Substitutions in a minibinder against a GRF-type domain-containing protein

The target is a GRF-type domain-containing protein from Brassiceae, possibly just one domain of it.

Target sequence: MSTSANPSSSTVSGGRNGGSRRREKQRGLPKFCRCGEEATIKTSETAKNPGRLFYGCPNGSEGDKYHLFTWTDERVVEEVEDLKCLVSDLEAELSAVKADVAGLEKQVEHSMVMIGIARNRCCTIL

Starting binder sequence: QDNELTIEIENYEIKYKKKPGYMTILTVYENDKFLLELFIMQDKKGKITKIILQTKFSAYEIEFN

Predicted structure:
């Protein structure tokens, strides 16, 4: 089944090495219901949920286990939570990179001090 | 018409508002603070034609065929 769906297809930016494997479940809504109909965003006309948006196929309804149905607001909340996890991972990566850069800056500064010391030995200044 | 639908999910609150011109506004609050707003536009048949996502930093637009 998953012949070309490379889990390590980190098509994008970093995180590939460190955090690329936190994609534990498929994200995104299916384009087609198992019945073959295209899923779209629709508006509820019921008295209980007047004007509430949902994603589903024409044959689906709330509680249907065969046809696609999900409330758009519930999906938005799920995506926000997933984004929060992603942001947290990115912040940790950024912190690690900042630490690496700071370490390199200290190494460069130390090297330049050592170069200055060697030059002073050659040309004594008092 | 003047009724706003409010959906509460965990610590989130989503308020729906219908506007003239087949537009629905979803305003999302987390812990009583504004998080984001979606402007969802539909044609006369109910098909989504455009979505504008607005945060306090930026706005993003997606158009549908």
């Amino acid at each position: 089944m998953s012949t070309s769906a490379n889990p390590s297809s980190s098509t994008v930016s970093g995180g590939r090495n460190g955090g690329s494997r936190r994609r534990e479940k498929q994200r995104g809504l299916p384009k087609f219901c198992r019945c073959g109909e295209e899923a779209t965003i629709k508006t509820s006309e019921t008295a209980k949920n007047p004007g509430r948006l949902f994603y589903g196929c024409p044959n689906g309804s709330e509680g249907d286990k065969y046809h696609l149905f999900t409330w758009t607001d519930e999906r938005v909340v799920e995506e926000v939570e997933d984004l929060k996890c992603l942001v947290s991972d990115l912040e940790a990566e950024l912190s690690a990179v900042k630490a690496d850069v700071a370490g390199l800056e200290k190494q460069v500064e130390h090297s330049m001090v050592m170069i200055g010391i060697a030059r002073n030995r050659c040309c004594t200044i008092l | 018409q003047d009724n706003e639908l409010t959906i509460e999910i965990e610590n989130y609150e989503i308020k729906y508002k219908k506007k003239p011109g087949y537009m629905t506004i979803l305003t999302v609050y987390e812990n009583d603070k504004f998080l984001l707003e979606l402007f969802i536009m539909q044609d006369k048949k109910g098909k989504i034609t455009k979505i504008i996502l607005q945060t306090k930093f930026s706005a993003y637009e997606i158009e549908f065929n």

Every structure and every effect on binding described here comes from computational prediction, and none has been measured.

The first trial makes I9T/L38W in the starting design, our initial template, and is predicted to weaken binding sharply. Binder I9, on the first strand, lies against D73, E74 and V77 of a target helix, while L38, on the fourth, only grazes target V76. The variant has no reliable bound structure. Lost hydrophobic surface at 9 or crowding at 38 could each be responsible.

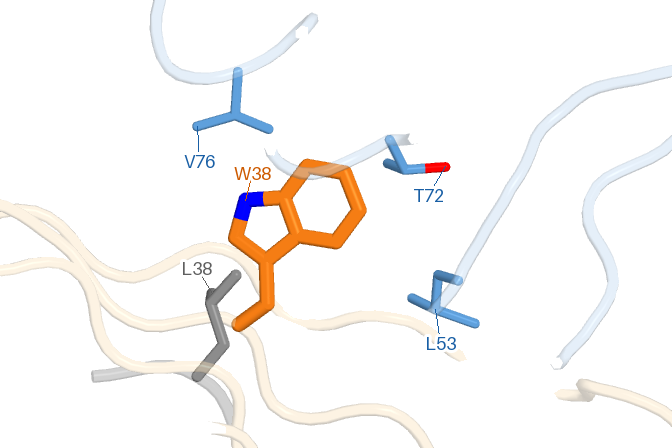
L38W near target L53, T72 and V76, with the old side chain in gray, the new one in orange and target residues in blue. Only one of the repeated predictions is pictured each time, with dashes for its possible hydrogen bonds; the description keeps to bonds found in a majority of the models.

I7A/L26Q comes out far behind in the prediction. Binder I7 rests on target R52 and D73, and L26, on the third strand, brushes target L53. Alanine removes most of one greasy side chain and glutamine makes the other polar. With no dependable placement for the variant, their effects cannot be separated.

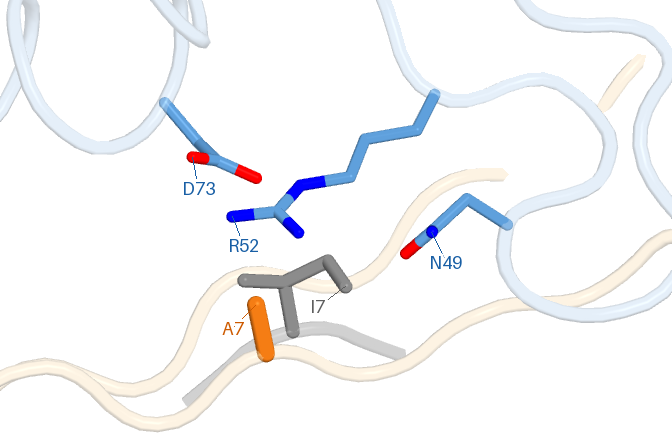
I7A with target N49, R52 and D73.

I9V/Y12H/E30D is strongly disfavored by the calculation. Binder Y12, on the second strand, covers target V77, V80 and E81 and hydrogen bonds to E81 and K84. Binder E30 forms a salt bridge with that same K84, though it also sits near the like-charged E81. All three replacements are smaller, so they may fall short of the helix, but the variant's position is too uncertain to tell.

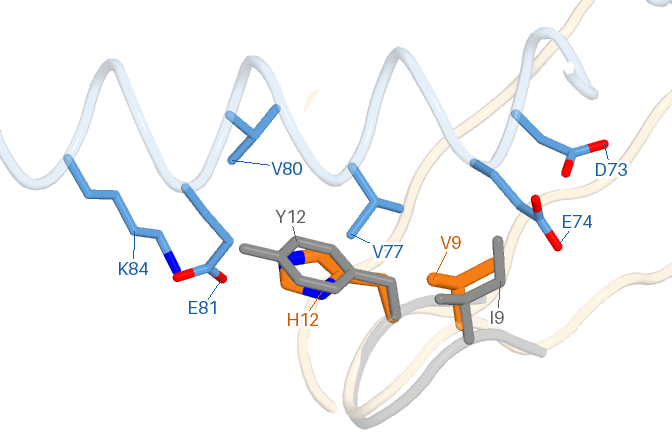
Y12H and I9V laid onto the template's pose, with target D73, E74, V77, V80, E81 and K84.

I48L/F64V is predicted to strengthen binding and becomes the template. Both are loop positions. Leucine at 48 keeps isoleucine's hydrophobic contact with target I41, and neither residue at 64 touches the target consistently. Elsewhere, binder K18 and Q42 gain hydrogen bonds to the backbones of target G51 and I41 respectively, and binder L38 settles against target V76. This suggests a small adjustment in fit, which either substitution could have caused.

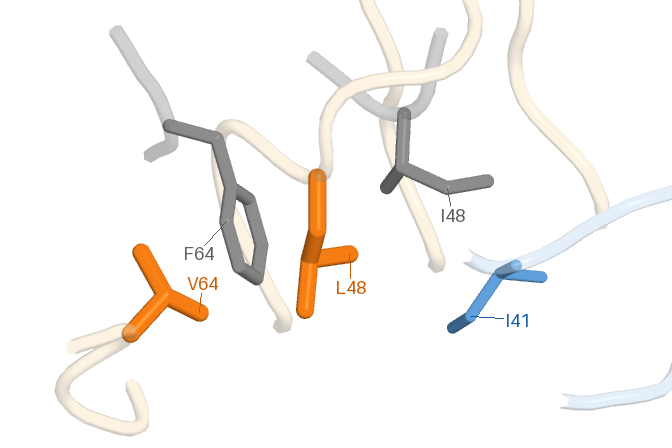
I48L and F64V, with target I41.

K47H/Y60A/E63K scores level with the template and is not kept. Histidine at binder loop position 47 picks up a contact with target T40 that lysine lacked. Positions 60 and 63 have no lasting contact before or after, which may be why even removing an aromatic ring and reversing a charge matter little at this stage.

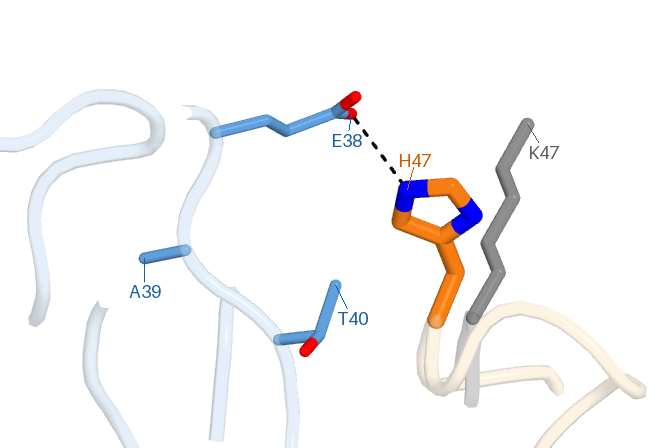
K47H with target E38, A39 and T40.

I7V/K18V/L26E scores far below the template, and the model cannot place it with confidence. Valine at 7 shortens the side chain facing target R52 and D73. Valine at 18, on the second strand, cannot make lysine's hydrogen bonds to target T43 and the G51 backbone. Glutamate puts a charge where binder L26 skimmed target L53 and T72, plausibly an unwelcome one so near the acidic D73.

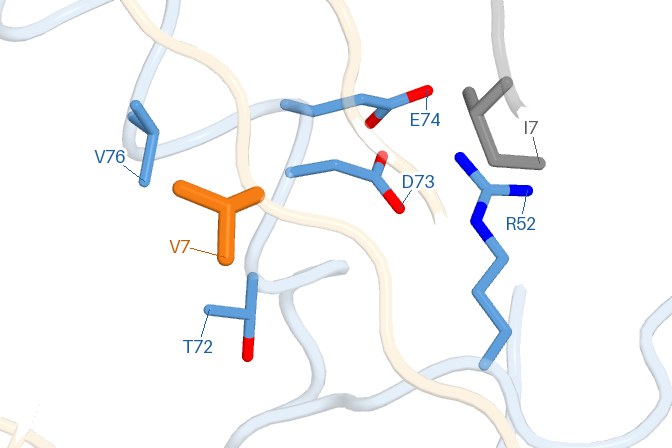
I7V laid onto the template's pose, with target R52, T72, D73, E74 and V76.

I7V/L38H leaves predicted binding about the same, so the template stands. Binder V7 still reaches target R52 and D73, and H38 meets target V76 as leucine did. Binder L26 gains contact with target T72 and D73, and I40 with target I41, while binder K18 and Q42 lose their bonds to the target backbone. Since valine is tolerated here, the previous trial's loss probably involved K18V, L26E or the combination.

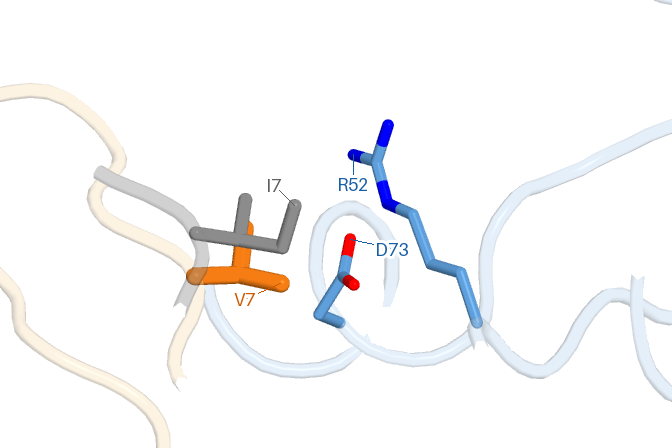
I7V with target R52 and D73.

L36R is predicted to weaken binding greatly. Binder L36, on the fourth strand, has only a glancing contact with target V80, yet changing it alone leaves no trustworthy complex. A long, charged arginine may be hard to accommodate beside the helix's valines, or it may disturb the binder's own packing. A light contact does not mean a position is free to change.

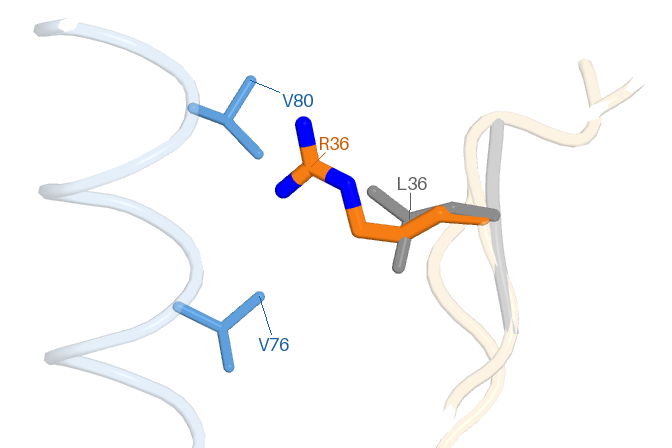
L36R laid onto the template's pose, with target V76 and V80.

With L5E/I14R, the design falls far behind in the prediction. Binder L5, in a loop, leans on target R52, and I14, on the second strand, on target D73. Each substitution offers an opposite charge, which looks attractive on paper, but no convincing bound arrangement emerges. Salt bridges need good geometry to repay the cost of shedding water, and at least one of these sites may be better served by a nonpolar side chain.

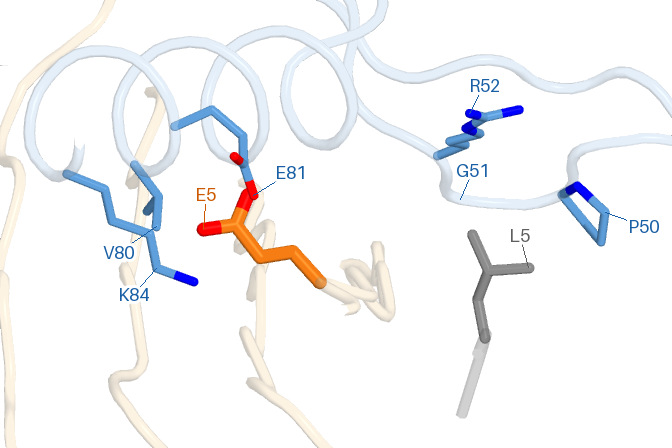
L5E laid onto the template's pose, with target P50, G51, R52, V80, E81 and K84.

Q42H/G46Y/E63K is favored by the calculation, and all three substitutions enter the template. Binder G46, in a loop, hardly reached target T40 and I41. Tyrosine there lies against target T40 and K42, and its backbone hydrogen bonds to that of target I41. Binder H42 keeps glutamine's contact with I41 but loses its hydrogen bond, and position 63 stays clear of the target. Binder K18 and K47 also gain contacts with target T43 and E38 respectively. Closer pairing with the target strand is a plausible explanation, though no one substitution is isolated.

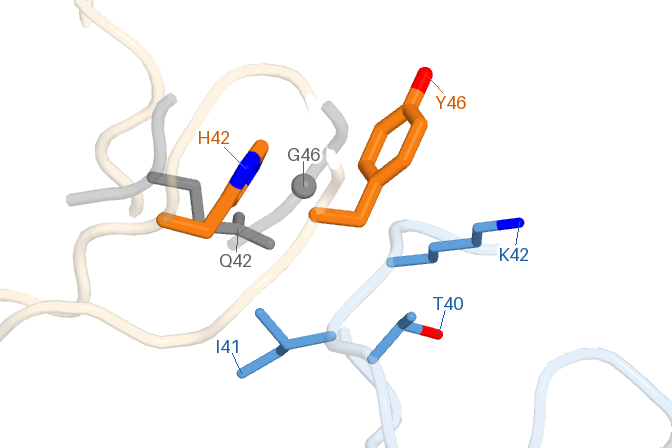
G46Y and Q42H, with target T40, I41 and K42.

K47H/N65G makes no appreciable difference in the prediction and is set aside. Binder K47 now touches target T40 and forms a salt bridge with target E38. Histidine retains only a simple contact with E38, while binder L48 gains one with target Y55. At the binder's C-terminus, glycine grazes target K31 just as asparagine did. The salt bridge appears dispensable.

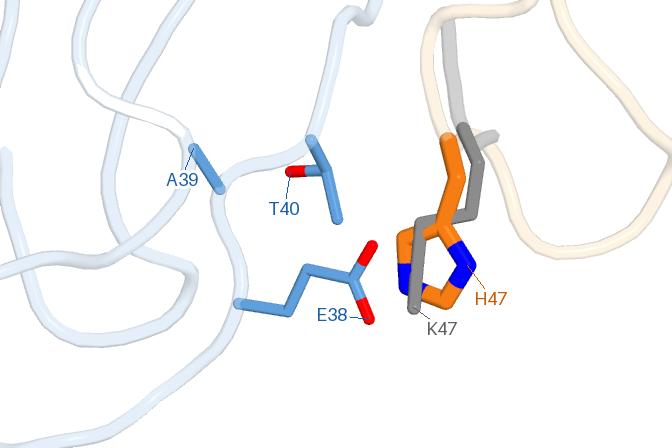
K47H beside target E38, A39 and T40.

I7S/L26I scores below the template. Serine at 7 hydrogen bonds to target D73 but gives up isoleucine's contact with R52. Binder I26 presses more firmly on target L53, while binder I40 shifts from that residue to target I41. Binder L48 gains target Y55, and K18 loses its hold on target T43. The new hydrogen bond may be a poor trade for hydrophobic bulk, although the branched side chain at 26 could also be the cause.

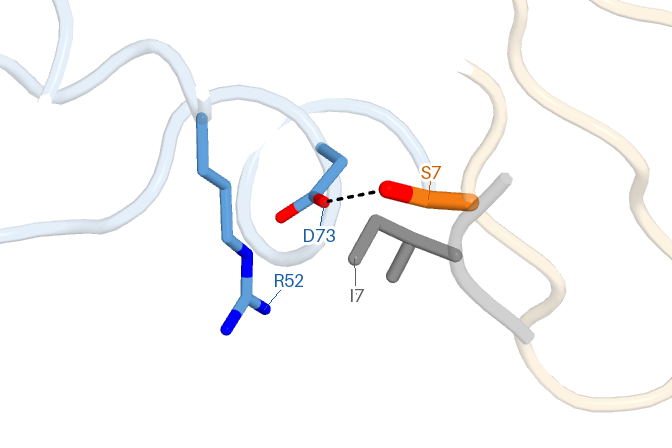
I7S with target R52 and D73.

L38G comes out ahead in the prediction and is carried forward. Removing this side chain ends its contact with target V76, but the binder's own L53, on the fifth strand, now meets that valine. Binder L26 gains contact with target D73, and L48 with target Y55, while binder K18 loses target T43 and Y46 loses target T40 and K42. The freed space may let the sheet sit differently against the helix. That reading fits the earlier variants at 38, where histidine came with no gain and tryptophan with a large loss, although neither was tried alone.

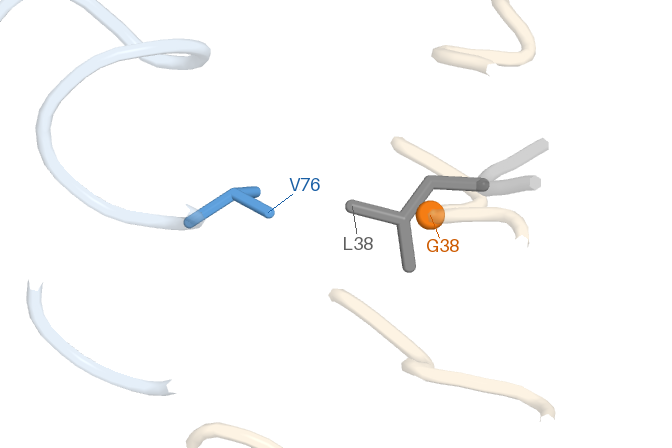
L38G with target V76.

I14N/K18W is heavily disfavored by the calculation, with no well-defined complex. Binder I14 sits against target D73, and asparagine makes it shorter and polar. K18 by now only brushes target T43, but tryptophan adds a bulky, rigid ring there. Both positions have already figured in large predicted losses, always alongside other substitutions, so either could be responsible.

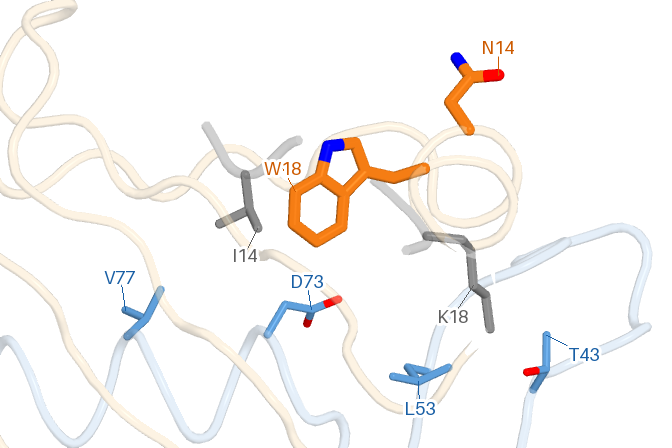
I14N and K18W laid onto the template's pose, with target T43, L53, D73 and V77.

K47Y ties with the template in the prediction and is not adopted. Tyrosine preserves lysine's contacts with target E38 and T40 but cannot form the salt bridge. Together with the histidine variants, this suggests that binder position 47 does not need a positive charge.

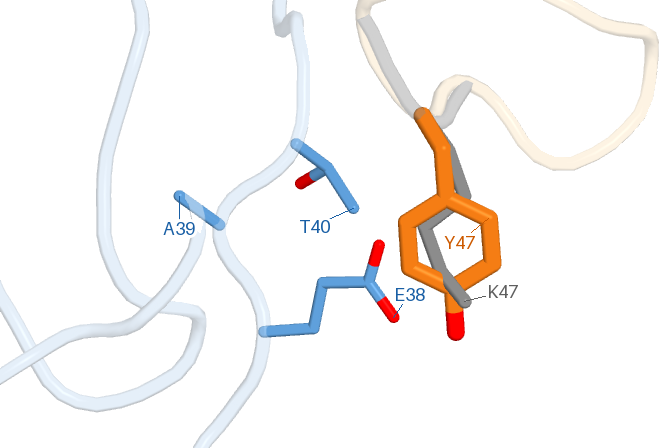
K47Y with target E38, A39 and T40.

K63G is neutral for predicted binding, and lysine stays. In the current template, binder K63 forms a backbone-to-backbone hydrogen bond with target L29. Glycine keeps it, as a main-chain interaction allows, although neighboring binder I62 loses its contact with L29. The side chain at 63 seems to contribute little.

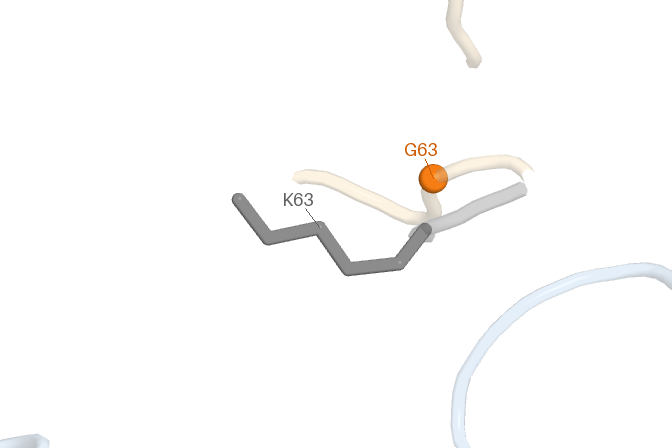
K63G, with no target residue close enough to be drawn.

The best design overall carries L38G/Q42H/G46Y/I48L/E63K/F64V. It scores far above the starting design, and its interface is predicted with confidence.

Final binder sequence: QDNELTIEIENYEIKYKKKPGYMTILTVYENDKFLLEGFIMHDKKYKLTKIILQTKFSAYEIKVN

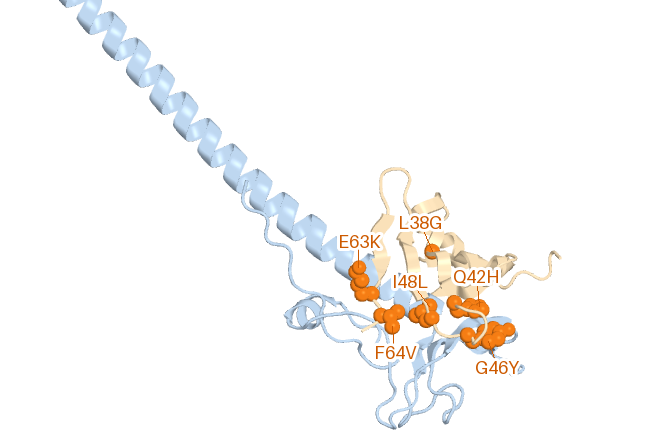
The final complex, with the target in pale blue, the binder in pale orange and side chains that differ from the start as orange spheres.

For this target, the predictions favor a largely hydrophobic sheet laid against the helix around D73 to K84 and the neighboring strand at R52 and L53. Binder L5, I7, I9, I14 and L26 supply nonpolar side chains, even beside the target's charged R52 and D73, and binder L35 and L53 cover target V80 and V76. Tyrosines combine broad contact with hydrogen bonds: binder Y12 to target E81 and K84, Y16 to target D73 and the L53 backbone, and Y60, which was initially out of contact, to target E79. Binder E30 adds a salt bridge to target K84. These roles come mostly from the modelled structure, since few were tested singly.

At the edges, the favored design surrounds target I41 with binder I40, H42 and L48 and bonds to its backbone through Y46, while the binder's tail pairs with the backbone of target L29. The side chains at binder positions 47 and 63 appear flexible in choice. The clearest single-position lessons are to leave room at 38, where glycine is favored over leucine, and to keep arginine out of 36. More tentatively, the predictions argue against polar or charged replacements at 5, 7, 9, 14 and 26, against replacing K18 with valine or tryptophan, and against shrinking I9, Y12 and E30 together.